Scientist: The surface our binder covers is a set of helices beside a short strand and its loops, with hydrophobic side chains bordered by lysines. It belongs to an SMI1/KNR4 family protein from Enterobacterales.

The target sequence is: MTSVYGLPLVDELSYLLTKKNGFYGFESALRVFPYETVSEEIGLIDWNNSELWIDSYENMAKDALFFAEDIFGNQFCLKGDYIYTFDPETGLFDKLAENINEWCGIILQDYEVLTGYSLAHSWQKINGPIQSGYRLIPKIPFVAGGEYKLENLYLARSFEAMRIRANFALQIRNISDGESIKIGITD

The starting minibinder, 66 residues long, is: METIKKYKKEFEKFIKFLEENGLSPEEIEEQVKKAVEFIEKAPEDPSEDDVDIILNLFMIDVKIQL

In silico complex, binder last:
Amino acid sequence: MTSVYGLPLVDELSYLLTKKNGFYGFESALRVFPYETVSEEIGLIDWNNSELWIDSYENMAKDALFFAEDIFGNQFCLKGDYIYTFDPETGLFDKLAENINEWCGIILQDYEVLTGYSLAHSWQKINGPIQSGYRLIPKIPFVAGGEYKLENLYLARSFEAMRIRANFALQIRNISDGESIKIGITD
Amino acid sequence: METIKKYKKEFEKFIKFLEENGLSPEEIEEQVKKAVEFIEKAPEDPSEDDVDIILNLFMIDVKIQL
């Protein structure tokens, strides 16, 4: 069995979704995917269909069930026994929480950092509400020195942004021998 | 508290959940206080739906900590 829907924390994730099946929280900064796609709201199942964006990362995004994202498109996922973040610019996972209950507590305690709330709030104060399915993506990747500032952000459809950012992550992975290659991601 | 009155429906659901999960009156008061403080830090009054989301996160956080 190779399905991520058999991961240990799936039942806890299901409980979260039974309380509220998909939502945008903290002025759109946090997106929790509904289980199934409804109309224009992409659901967890389709989000985790490997052809949508996961395959764009080759083997870097494997074996994870992505269930939420912050304003910048950083992912929260189930992987192995724990909850991890996934950085779309690097393709790297970092452990965040032992279980869904701890994840909820951590989000509540530190949502400004974990969701990108401050910039989401500032952007929307100037530009109006962020459209469903869209995230704020850096023009210059953060890992490449791009600043956390409104001037470095543009609105993009989340799954398209993941596909584009995968190209950058793969090039960073392919950098060997100490070379530094600066790659602009623009469309 | 004015916040609890403003979001009465949402807080009634929250308190009922805490009671059903065996929290003492003192523990419930503490959780309600935490949630109120969180909601009051918002730069603008959240919608009823946003409060529902916030309180659902508190419910899940509480359920297994005990």
């Amino acid at each position: 069995m190779t399905s991520v829907y058999g991961l240990p924390l799936v039942d806890e994730l299901s409980y979260l979704l039974t309380k509220k099946n998909g939502f945008y929280g903290f002025e759109s900064a946090l997106r929790v995917f509904p289980y199934e796609t409804v109309s224009e709201e992409i659901g967890l199942i389709d989000w985790n269909n490997s052809e949508l964006w996961i395959d764009s990362y080759e083997n870097m995004a494997k074996d994870a069930l992505f269930f939420a994202e912050d304003i910048f498109g950083n992912q929260f996922c189930l992987k192995g026994d724990y909850i991890y973040t996934f950085d779309p610019e690097t393709g790297l996972f970092d452990k965040l929480a032992e279980n869904i209950n701890e994840w909820c507590g951590i989000i509540l305690q530190d949502y400004e950092v974990l969701t990108g709330y401050s910039l989401a709030h500032s952007w929307q104060k100037i530009n109006g509400p962020i459209q469903s399915g869209y995230r704020l993506i850096p023009k210059i990747p953060f890992v490449a020195g791009g600043e956390y500032k409104l001037e470095n952000l543009y609105l993009a459809r989340s799954f398209e942004a993941m596909r584009i950012r995968a190209n950058f992550a793969l090039q960073i992975r392919n950098i060997s021998d100490g070379e530094s290659i600066k790659i602009g991601i623009t469309d | 508290m004015e916040t609890i009155k403003k979001y009465k429906k949402e807080f009634e659901k929250f308190i009922k959940f805490l009671e059903e999960n065996g929290l003492s009156p003192e523990e419930i008061e503490e959780q309600v206080k935490k949630a109120v403080e969180f909601i009051e830090k918002a730069p603008e009054d959240p919608s009823e739906d946003d409060v529902d989301i916030i309180l659902n996160l508190f419910m899940i956080d509480v359920k297994i900590q005990l």

How is each swap in the binder judged?

Colleague: Each step is compared with the parent sequence, meaning the best design up to that point. Structures and outcomes alike come from comparing computed models of the interface, and none is measured.

Scientist: In binder helix 4, I54 grazes target L108 and F58 rests against it. What's the binding verdict on I54F+F58Y?

Colleague: Unfavorable: weaker predicted binding, so the parent sequence stays. The variant has no reliable placement on the target. Added bulk near target L108 may be the trouble, but this step cannot separate the swaps.

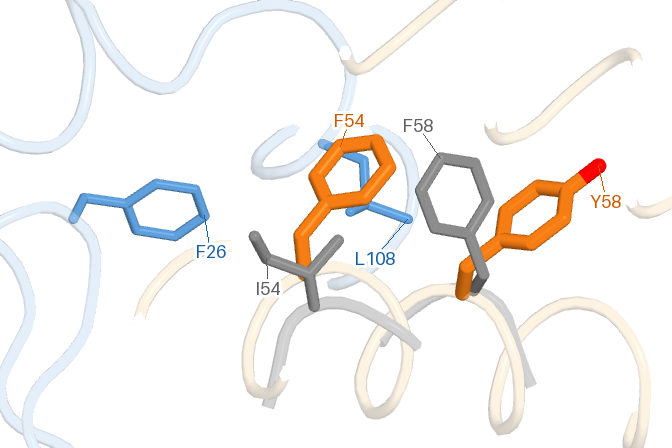
I54F+F58Y near target F26 and L108, with old side chains in gray, new ones in orange and target residues in blue. Here and below, any dashes link polar atoms that lie close in one sampled model; the discussion ignores those that don't recur across predictions.

Scientist: On the same helix, L57 sits against target F26, C104 and L108, and D61 against target G105. Is L57E+D61F tighter, looser or the same?

Colleague: Looser, in the prediction, and the binder's position becomes uncertain. Putting a carboxylate in a hydrophobic patch is a plausible cost, though the phenylalanine could contribute.

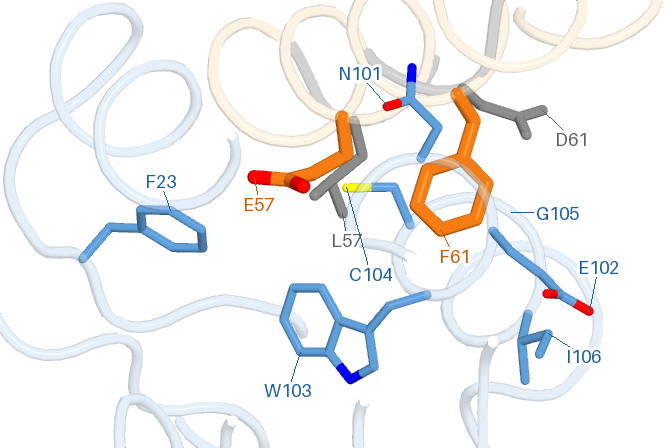
L57E+D61F laid onto the earlier design's pose, with target residues including F23, N101, C104 and G105.

Scientist: Binder D52 forms a salt bridge with target K20, and D61 meets target G105. What's your best estimate: does D52E+D61L strengthen, weaken or preserve binding?

Colleague: It weakens it, by this computed estimate. There are no dependable new contacts to read. Glutamate keeps the charge but reaches farther, which might strain the bridge; the leucine could equally be responsible.

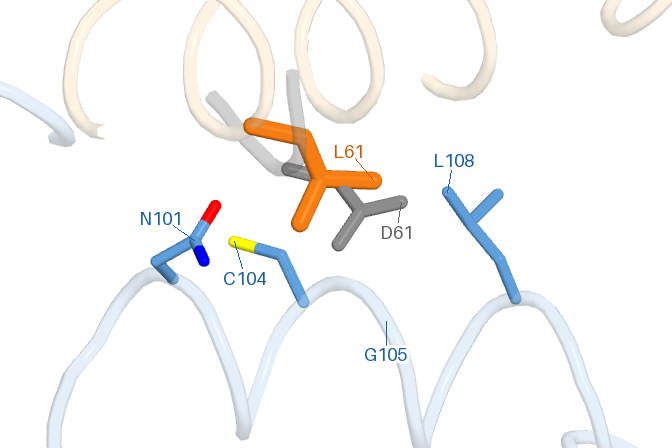
The D61L swap beside target N101, C104, G105 and L108.

Scientist: Should I expect D61I alone, at that contact with target G105, to boost binding?

Colleague: No, expect no change, and the parent sequence stays. Isoleucine touches target C104 as well as G105, but other contacts slip, including binder F38 with target F26, and binder E44 approaches the like-charged target E27. Gains and losses may cancel.

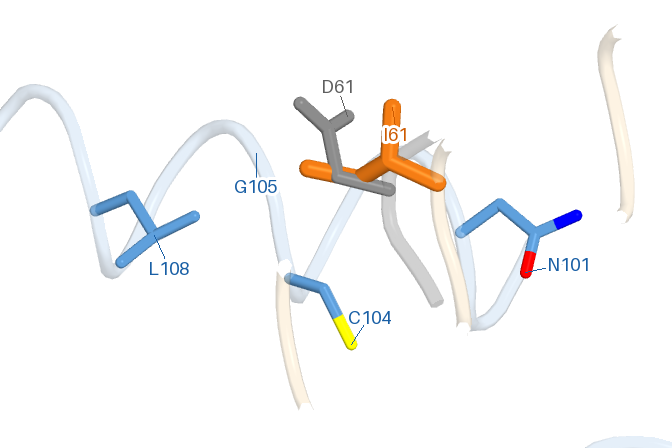
D61I with target N101, C104, G105 and L108.

Scientist: Binder F58 leans on target L108. What's the verdict on F58Y by itself?

Colleague: Indifferent: no real change is predicted, so it isn't kept. Tyrosine holds the same contact, apparently with room for its hydroxyl. That points to I54F, alone or in combination, as the liability in the first step.

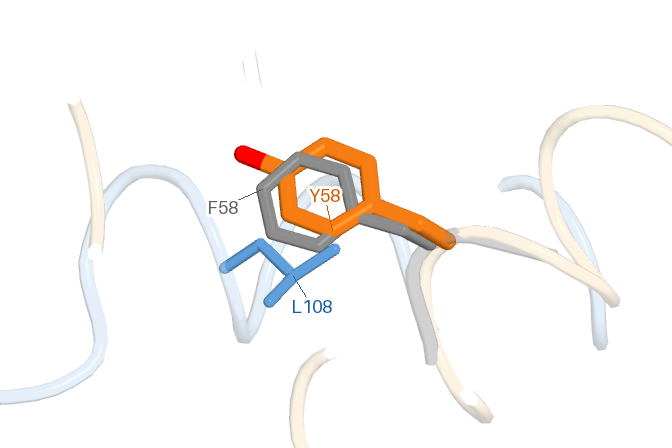
F58Y next to target L108.

Scientist: F38, in binder helix 3, nestles against target F26, L108 and Y111. Is F38Y tighter, looser or the same?

Colleague: Looser, as modelled, with no settled binding arrangement. The added hydroxyl that is tolerated at binder position 58 may lack space or a hydrogen-bond partner here.

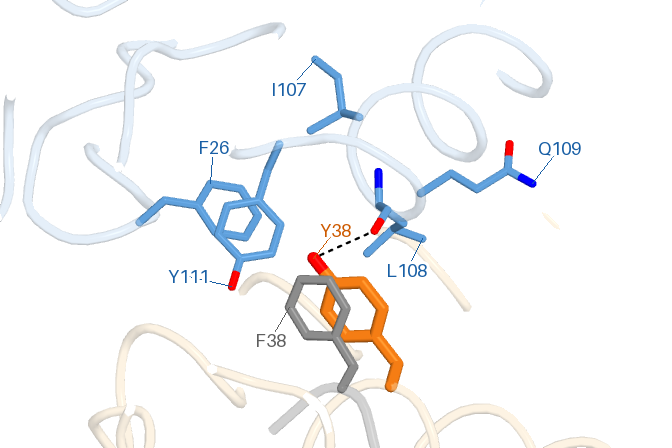
F38Y among target F26, I107, L108, Q109 and Y111.

Scientist: Would you estimate that F58L, replacing the ring against target L108, strengthens, weakens or preserves binding?

Colleague: It preserves it, by this prediction, and the parent sequence is unchanged. Leucine still reaches target L108, although binder F38 loses target F26 and Y111 amid other shifts. An aromatic ring seems optional at position 58.

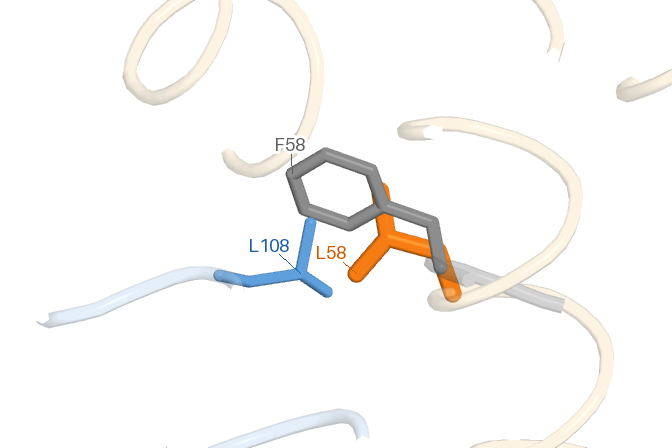
F58L next to target L108.

Scientist: D49, in binder helix 4, makes a salt bridge with target K20. Should I expect D49W to boost binding?

Colleague: No, expect a decline. The binder can't be placed with confidence. Tryptophan removes the negative charge facing that lysine and adds a large ring, and either could hurt.

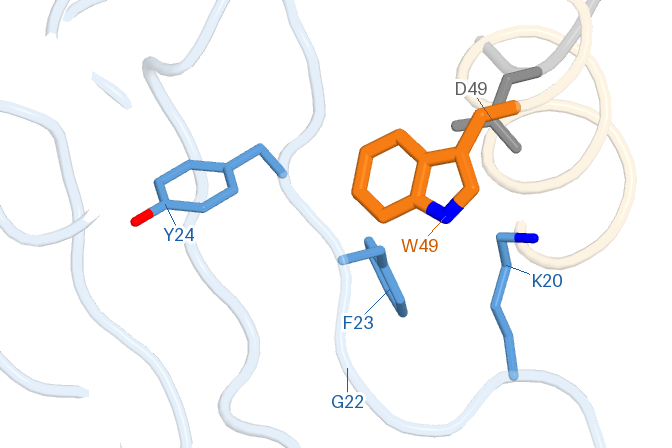
D49W beside target K20, G22, F23 and Y24.

Scientist: Back at binder F38, which meets target F26, L108 and Y111, what's the verdict on F38G?

Colleague: Unfavorable: weaker computed binding, without a trustworthy pose. Glycine removes the packing surface and can destabilize a helix. Taken with F38Y, this suggests that the site suits a large, fully nonpolar side chain.

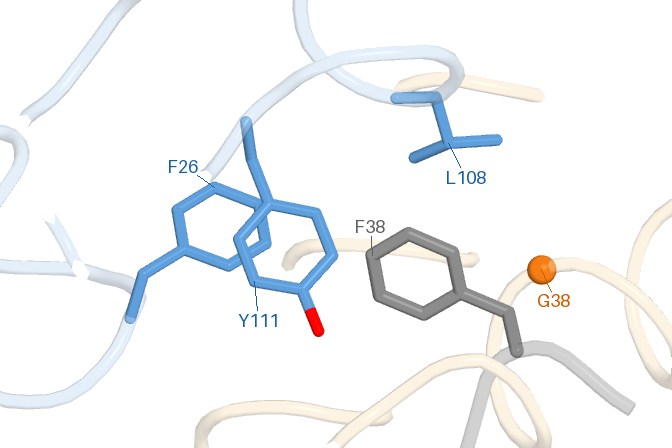
F38G with target F26, L108 and Y111.

Scientist: Binder L57 contacts target F26, C104 and L108, and F58 shares that leucine. Is L57R+F58Y tighter, looser or the same?

Colleague: Looser is the prediction, and the docking is unresolved. Since F58Y alone is neutral, arginine is the likelier cause. Both variants with a charge at position 57 fare worse, as one would expect in such nonpolar surroundings.

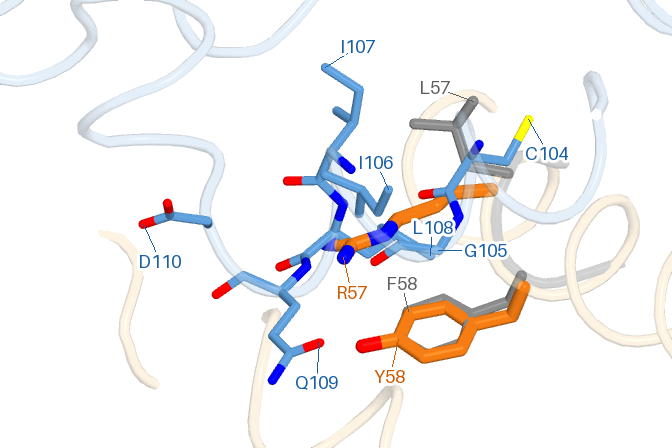
L57R+F58Y laid onto the earlier design's pose, beside target C104 through D110.

Scientist: I53, in binder helix 4, lies against target K20 and F23. By your best estimate, does I53S strengthen, weaken or preserve binding?

Colleague: It strengthens it greatly, by this prediction, and I53S joins the parent sequence. Serine still touches target F23 and hydrogen-bonds to target K20 and the backbone of Y24. Binder D49 gains a backbone hydrogen bond with target K20, binder D50 bonds to the backbone of target E27, and binder I54 meets target F26. A small polar side chain probably lets the helix settle against the strand while satisfying its exposed backbone.

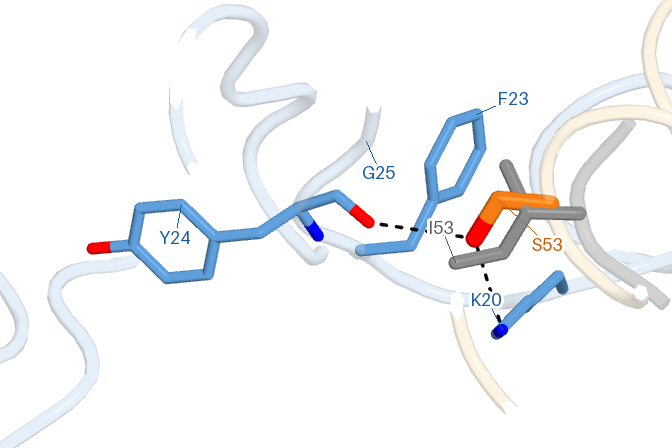
I53S beside target K20, F23, Y24 and G25.

Scientist: Should I expect a boost from F58Q, at the binder's contact with target L108?

Colleague: No, expect a steep decline, and no clear placement. Phenylalanine, tyrosine and leucine all offer that target leucine a broad nonpolar surface, which glutamine's amide presumably cannot replace.

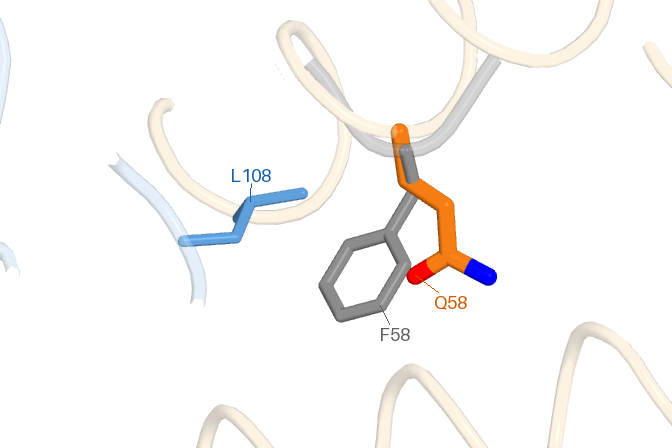
F58Q next to target L108.

Scientist: In the binder loop before helix 4, A42 has no consistent target contact, while E44 now forms a salt bridge with target K125. What's the verdict on A42Y+E44S?

Colleague: Favorable: stronger predicted binding, and both swaps are carried forward. Y42 lies against target F26, Y111 and Y117, and S44 hydrogen-bonds to target E27 and Y117. Binder K13 also gains a bond to the backbone of target K19. Filling an aromatic patch and removing a negative charge near target E27 could both help, so neither swap gets sole credit.

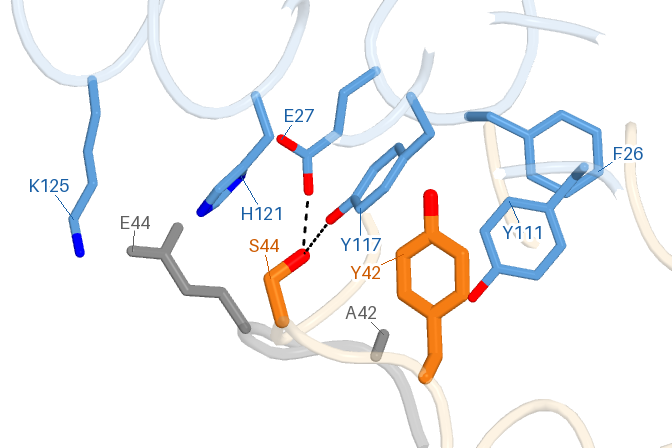
A42Y+E44S with target F26, E27, Y111, Y117, H121 and K125.

Scientist: D50, in binder helix 4, hydrogen-bonds to the backbone of target E27. Is D50H tighter, looser or the same?

Colleague: Much looser, as computed. Histidine instead contacts target F26, Y111 and Y117, while hydrogen bonds disappear from binder K13, S44 and S53 to target K19, Y117 and Y24, respectively. Aspartate seems to support a wider polar network, for which the new ring contacts are poor compensation.

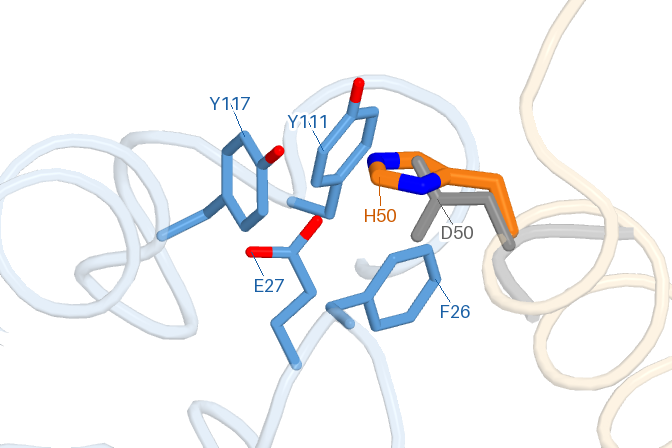
D50H, with the old binder laid onto the new pose, near target F26, E27, Y111 and Y117.

Scientist: N56, in binder helix 4, now only brushes target L16, K19, K20 and F23. Do you estimate that N56V strengthens, weakens or preserves binding?

Colleague: It strengthens it, by the modelled estimate, so the parent sequence takes N56V. Valine fits against target K19 and K20, binder M59 reaches target K19, and binder D50 meets target G25. Lysines have long hydrocarbon stems beneath their charged tips, and valine probably suits those better than asparagine does.

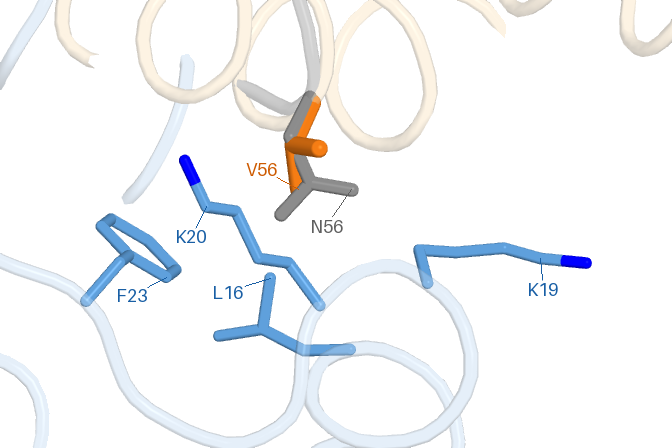
N56V among target L16, K19, K20 and F23.

Scientist: Binder D50 touches target G25 and bonds to the E27 backbone, while binder D52 lies along target K20 and forms a salt bridge with it. Should I expect D50L+D52I to boost binding?

Colleague: No, expect a decline. The new side chains still touch target G25 and K20, but both polar interactions vanish, along with the same K13, S44 and S53 bonds the binder loses with D50H. That echo implicates position 50, though the missing salt bridge may matter too.

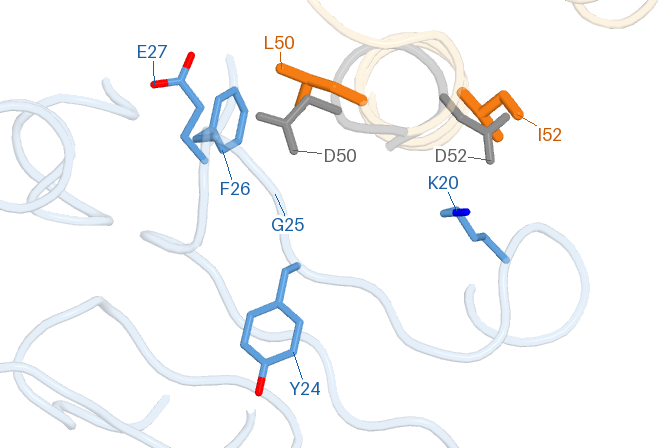
D50L+D52I beside target K20, Y24, G25, F26 and E27.

Scientist: Binder D61 still rests on target G105. What's the verdict on D61I in the current parent sequence?

Colleague: Indifferent: no real change in predicted binding, so aspartate stays. Isoleucine spans target C104, G105 and L108. The contacts don't explain why that broader reach brings no benefit.

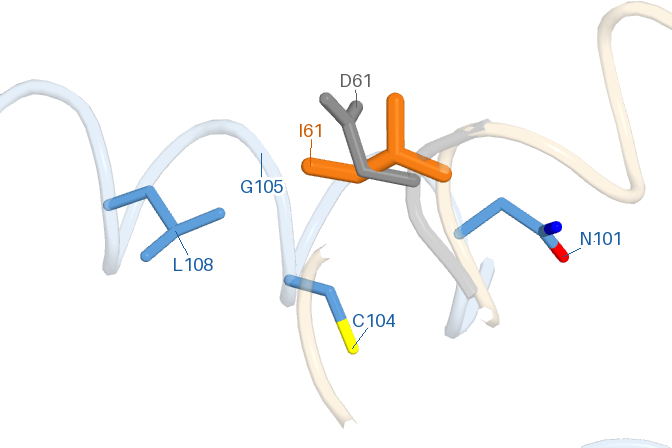
D61I near target N101, C104, G105 and L108.

Scientist: Which design comes out best overall?

Colleague: The one carrying A42Y+E44S+I53S+N56V. Its predicted binding is far better than the starting design's, and its interface is modelled with confidence.

Its sequence is: METIKKYKKEFEKFIKFLEENGLSPEEIEEQVKKAVEFIEKYPSDPSEDDVDSILVLFMIDVKIQL

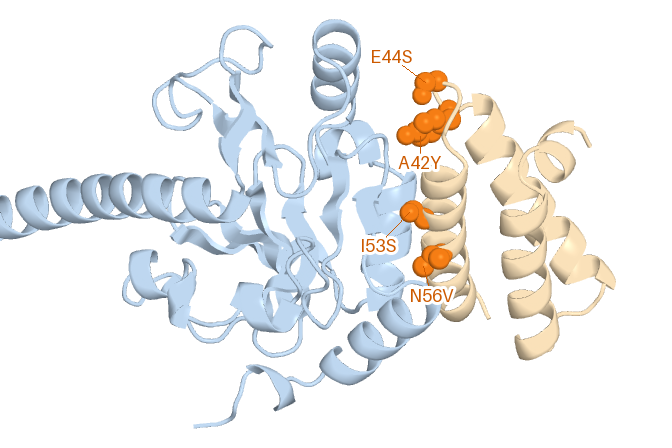
The whole final complex, with the target in pale blue, the binder in pale orange and the side chains of A42Y+E44S+I53S+N56V as orange spheres.

Scientist: So what does this target want from a binder?

Colleague: The predictions favor a hydrophobic center bordered by well-placed polar groups, mostly carried on binder helix 4. In the center, binder F38, I54, L57 and F58 cover the patch around target F26 and L108. Position 38 prefers phenylalanine to tyrosine or glycine, whereas 58 accepts phenylalanine, tyrosine or leucine. Binder I60 extends the packing toward target Y15, L16 and C104, although no step tests it.

Along the target's strand and loops, the models favor a small hydrogen-bonding serine at binder position 53, aspartate at 50 for the backbone of target E27, and aspartates at 49 and 52 facing target K20. Valine at 56 suits the target's lysine stems. In the binder loop, tyrosine at 42 and serine at 44 are favored as a pair, meeting the target's aromatic patch and E27.

They argue against a charge at binder position 57, glutamine at 58, tryptophan at 49 and trading away the aspartate at 50, and possibly against extra bulk at 54; the evidence for 54 and 57 comes only from paired swaps. More hydrophobic contact is not enough in itself: isoleucine at 61 touches more of the target with no predicted gain.